# A nanobody against Na+/H+ antiporter subunit E

A helical leucine, tucked against the starting nanobody's framework and CDR2, marks this site on the target, Na+/H+ antiporter subunit E from Betaproteobacteria. All structures and binding outcomes here are computed predictions, not measurements.

Target: MLHPAALVRLSLRFIAHCVLSGMATARIILRHRPARAGLVRLRTAPMSETGAAVLAALVSLTPGSSVIDIDPERREMLVHLLDLDSADATVAGIRRDFEPDVAALFPAGGRR

Starting binder: QVQLVESGGGLVQPGGSLRLSCAASGFDIDDDYLTWVRQAPGKGPEWIAVIGQDIEILRTDSTKGRFTISRDNAKNTLYLQMTSLKPEDTALYYCAKRKGASPSDEDTYRGPGTQVTVSS

Numbering runs sequentially along each chain, without an antibody scheme. The leucine is target L84. Nearby, binder residues 54 to 60 pair backbone to backbone with target residues 37 to 43. Each round edits the reference, the best binder so far.

## CDR2 and CDR3 at the target helix

Q: In round 1, does I57V+A101L enhance binding to the target?

A: Yes, it enhances predicted binding and becomes the reference. V57 keeps the packing against target V40 and L84. Where A101 only grazes target D88, L101 packs against D88 and V91 and hydrogen-bonds to D88 through its backbone. Binder S102 gains hydrogen bonds too, though some contacts around CDR2 disappear. Leucine's reach probably helps, but neither edit is tested alone.

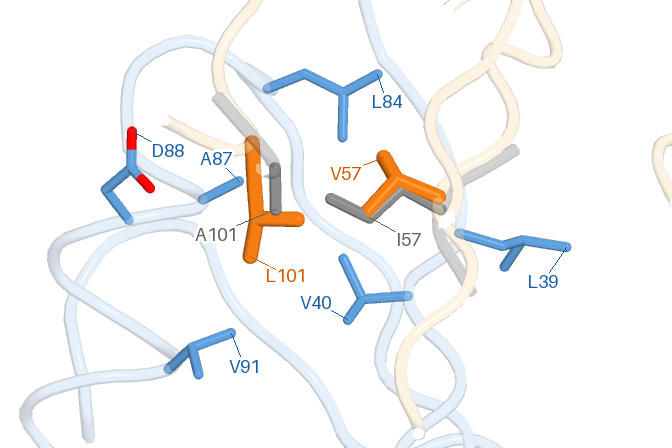
I57V+A101L, with old side chains in gray, new ones in orange and target residues, including V40, L84, D88 and V91, in blue. Each close-up shows one of several predicted models, with close polar atoms joined by dashes; a bond that most other predictions lack is treated as absent in the text.

Q: Consider D54E+R59K+S102R+P103T in round 2. Does it raise, lower or preserve binding?

A: It lowers predicted binding sharply, leaving no reliable bound arrangement. In the reference, binder D54 forms a salt bridge with target R95, and binder S102 hydrogen-bonds to target L84, D85 and D88. Arginine may be too large for serine's place.

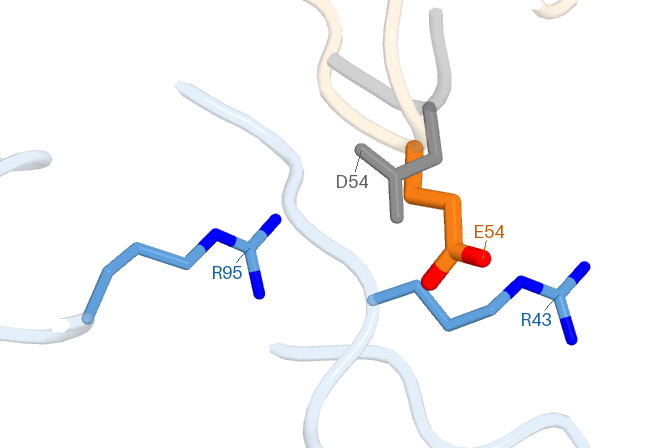
D54E beside target R43 and R95.

Q: Does round 3, L58F+R59Y+S102Y+D105K, compromise binding?

A: Yes, modelled binding is badly compromised, and the binder's placement becomes uncertain. Removing binder D105's negative charge from beside target D88 looks harmless, whereas tyrosine could crowd the helix that S102 hydrogen-bonds to. The new CDR2 rings may also contribute.

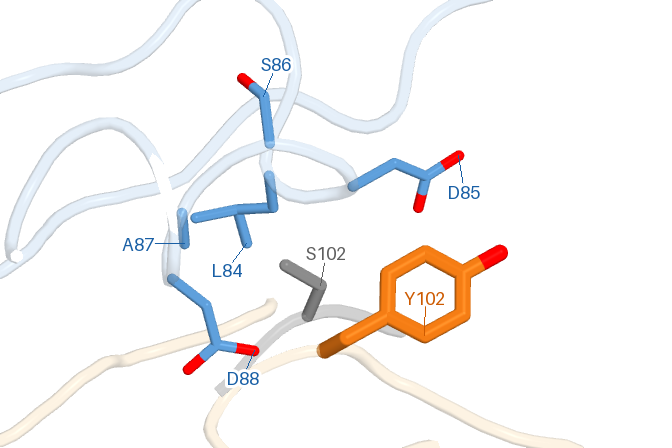
S102Y beside target residues L84 to D88.

Q: Would round 4's G52K+I55V+D105K+T108D bind better or worse than the reference?

A: Better, by prediction, and all these edits carry forward. V55 packs against target V91 as isoleucine does, while positions 52 and 108 make no lasting contact before or after. D105K removes a like charge near target D88, so reduced repulsion is a plausible, unproven explanation.

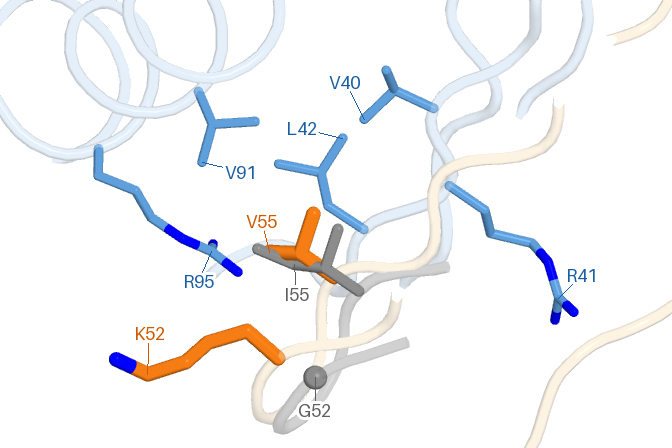
G52K+I55V, with target residues including V40, V91 and R95.

## The flanks of CDR3

Q: What is the best estimate for round 5: does K99E+E106P strengthen, weaken or preserve binding?

A: It roughly preserves it, by this estimate, and the reference stays. Neither position holds a steady target contact with either side chain.

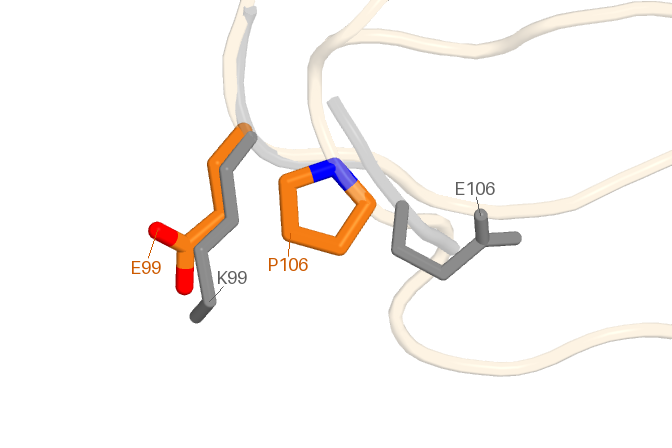
K99E+E106P, with no target residue close enough to draw.

## The paired strand and the loops facing the helix

Q: In round 6, does D54W+R59E+L101M+S102K enhance binding?

A: No, it greatly reduces predicted binding, and no dependable complex emerges. In the reference, D54 lies against target R43, while binder L101 and S102 engage the helix around target D88. Bulkier or longer side chains could disturb either patch.

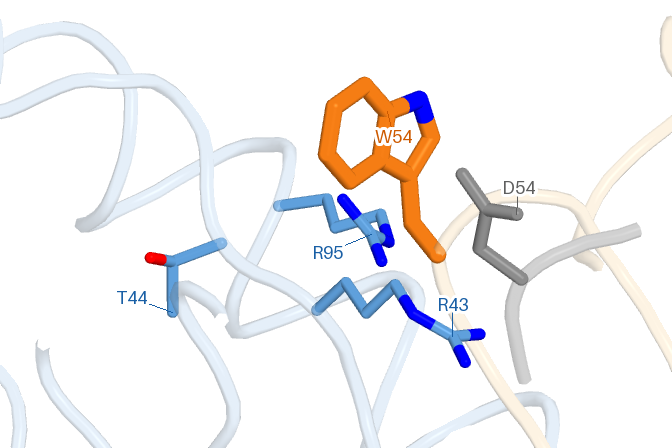
D54W beside target R43, T44 and R95.

Q: Consider round 7, Y33D+V55I+E56P+D107L. Does binding rise, fall or hold?

A: It falls steeply in the prediction, with no settled placement. Binder E56 makes a backbone hydrogen bond and a salt bridge with target R41. Proline lacks both the backbone NH and the charge, making it a likelier cause than isoleucine, which earlier references tolerate at 55.

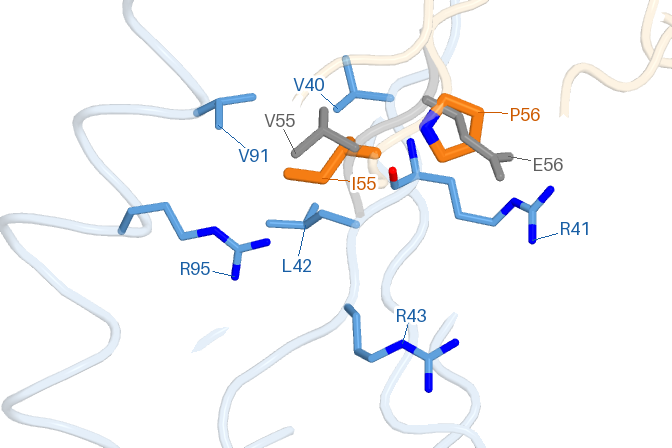
V55I+E56P laid onto the reference pose, near target R41, R43 and V91.

Q: Is binding compromised by R59W+P103M in round 8?

A: Yes, severely, as computed. Binder R59 and P103 both rest against target R36, and the proline also meets target L84 and D85. The variant cannot be placed with confidence; added bulk or lost loop rigidity could be responsible.

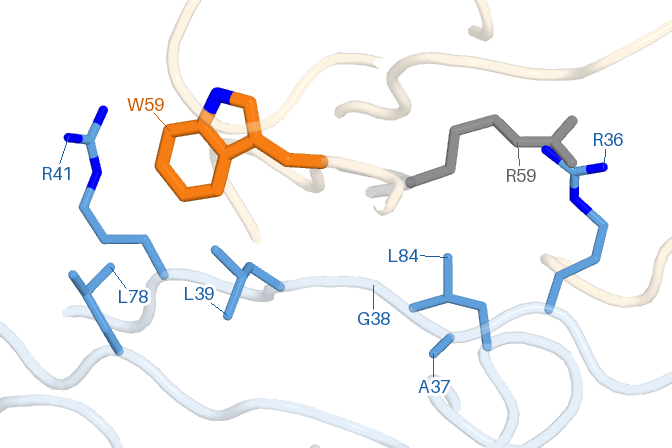
R59W among target residues including R36, L39 and L84.

Q: Would E56M+G100R+L101Y+P103K, in round 9, bind better or worse than the reference?

A: Far worse, by prediction, with no trustworthy pose. Methionine cannot keep E56's salt bridge to target R41, and the other edits enlarge a CDR3 stretch lying against the target helix. Either change might unseat the binder.

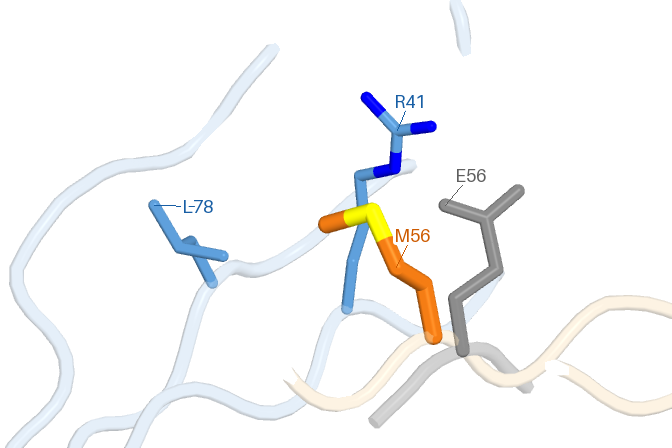
E56M beside target R41 and L78.

Q: Is round 10's Y33K+L101A estimated to strengthen, weaken or preserve binding?

A: It weakens predicted binding greatly, leaving the pose unresolved. Alanine probably cannot match L101's packing against target A87, D88 and V91. Yet the starting binder docks with A101, so replacing Y33, which just brushes target D88, may matter too.

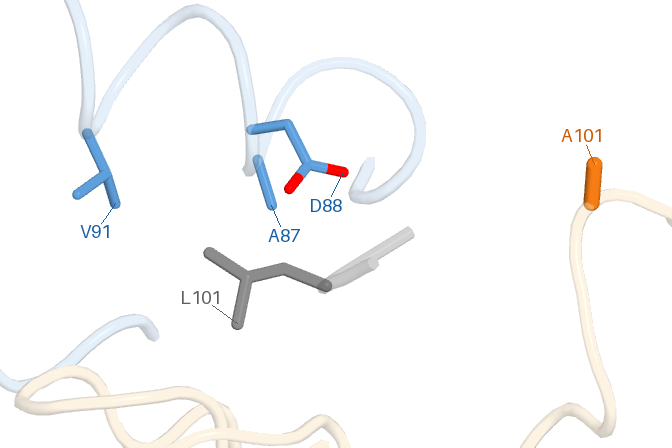
L101A laid onto the reference pose, facing target A87, D88 and V91.

Q: Does D54E+R59D+S102I+S104T enhance binding in round 11?

A: No, computed binding drops steeply, and no clear docking remains. In the reference, binder S102 and S104 both hydrogen-bond to target D85. Isoleucine at 102 adds bulk and removes the hydroxyl, which could disrupt that network, though the other edits cannot be excluded.

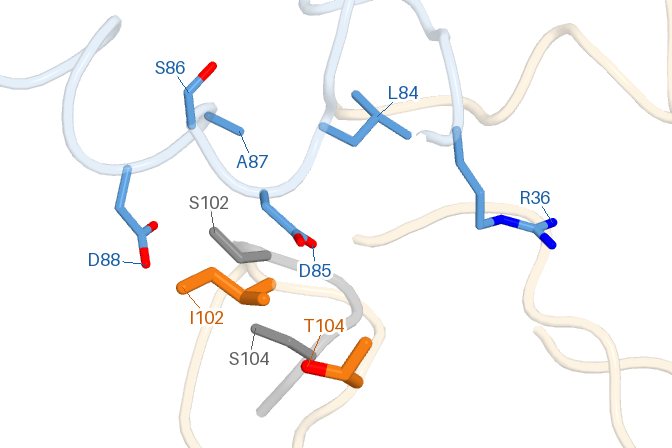
S102I+S104T near target R36, L84, D85 and D88.

Q: Take R59L+G100R in round 12. Does it raise, lower or preserve binding?

A: It lowers expected binding greatly, with no reliable pose. In the reference, R59 leans on target R36, and G100 only skims target D88. Such modest contacts hardly explain the loss; glycine may permit a loop shape that arginine resists.

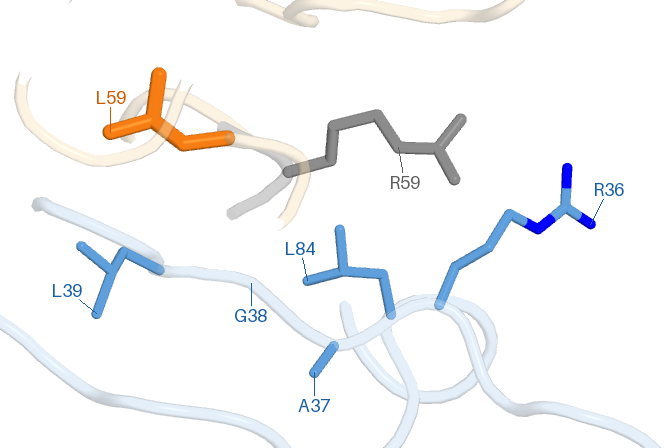
R59L laid onto the reference pose, near target R36, L39 and L84.

Q: Does round 13, D54N+E56Q+R59T+S102R, compromise binding?

A: Yes, predicted binding suffers heavily, and the placement is uncertain. D54N and E56Q neutralize acids facing target R43 and R41, while S102R again replaces the small hydrogen-bonding serine. Lost attraction and crowding are both plausible.

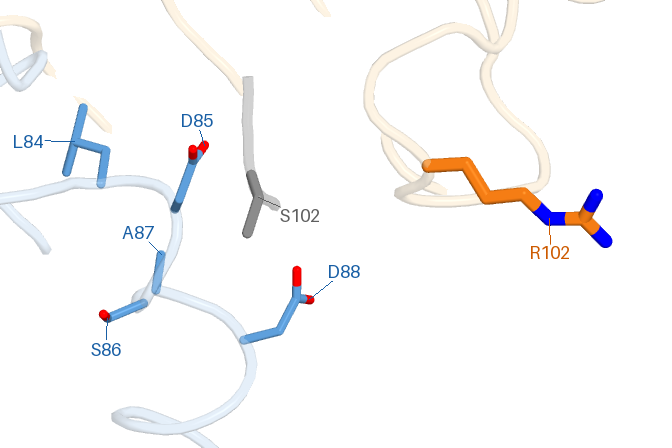
S102R laid onto the reference pose, beside target residues L84 to D88.

## The margins of the interface

Q: Would round 14's D32H+R98S bind better or worse than the reference?

A: Better, as modelled, so this becomes the reference. Neither position touches the target steadily before or after, and the contacts do not explain the gain.

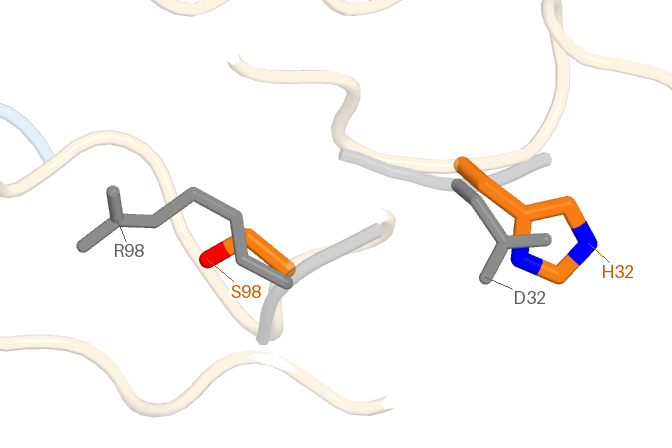
D32H+R98S, with no target residue near enough to show.

Q: By best estimate, does K52D+Q53K+K99E+E106P strengthen, weaken or preserve binding in round 15?

A: It weakens predicted binding. No edited position has a steady target contact, but binder D54 loses its packing against target R43 and its salt bridge to target R95. Since K99E+E106P is about neutral on the previous reference, suspicion falls on the edits beside D54.

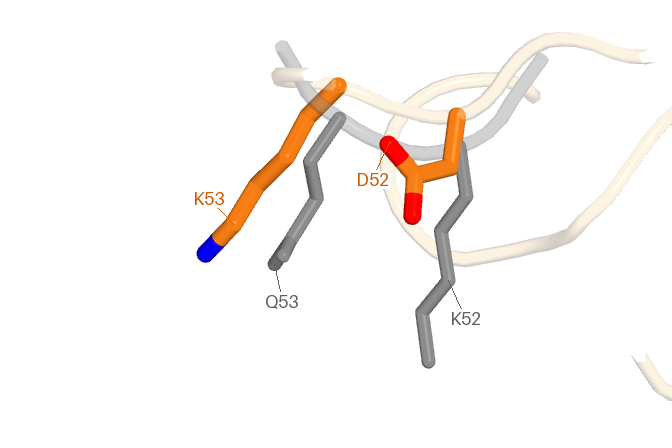
K52D+Q53K, with no target residue within drawing range.

## CDR1 and the CDR3 tip

Q: In round 16, does Y33R+P103N enhance binding?

A: No, it sharply reduces predicted binding. R33 loses tyrosine's faint touch on target D88, and N103 loses proline's packing against target R36 and L84. Binder L101 also lets go of target A87 and D88, suggesting that CDR3 shifts. A new salt bridge from binder K52 to target D88 does not compensate.

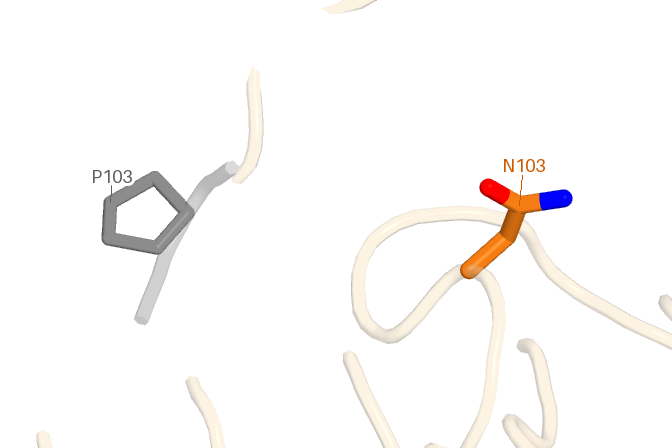
P103N, with the old binder laid onto the new pose and no target residue close enough to draw.

## The whole interface

The best design comes from round 14 and carries D32H+G52K+I55V+I57V+R98S+A101L+D105K+T108D. It is predicted to bind far better than the start, with moderate confidence in its interface.

Final binder: QVQLVESGGGLVQPGGSLRLSCAASGFDIDDHYLTWVRQAPGKGPEWIAVIKQDVEVLRTDSTKGRFTISRDNAKNTLYLQMTSLKPEDTALYYCAKSKGLSPSKEDDYRGPGTQVTVSS

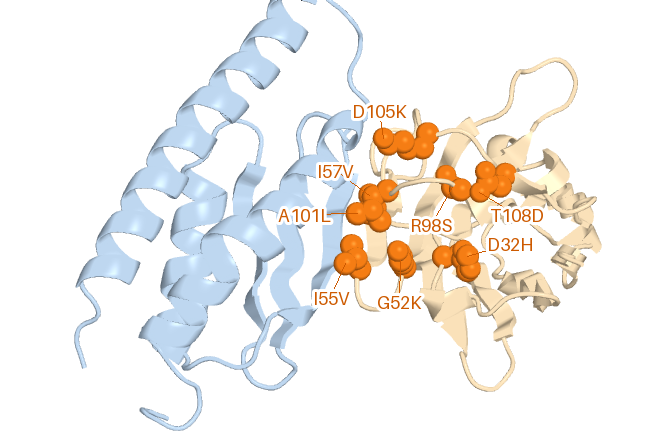
The final complex, with the target pale blue, the binder pale orange and side chains that differ from the start as orange spheres.

The predictions favor a binder strand whose positions 54, 56, 58 and 60 pair with the target backbone. Acids at 54 and 56 meet target R95 and R41, while hydrophobic residues at 47, 55 and 57 cover target V40, L84 and V91. In CDR3 they favor leucine at 101 against the helix, a small hydrogen-bonding serine at 102, proline at 103 and perhaps no acid at 105.

They disfavor variants with bulk at 102, proline at 56, or replacements of binder Y33, R59, G100 or P103, even though R59 sits beside the like-charged target R36. Every round combines edits, so each single-position preference remains an inference.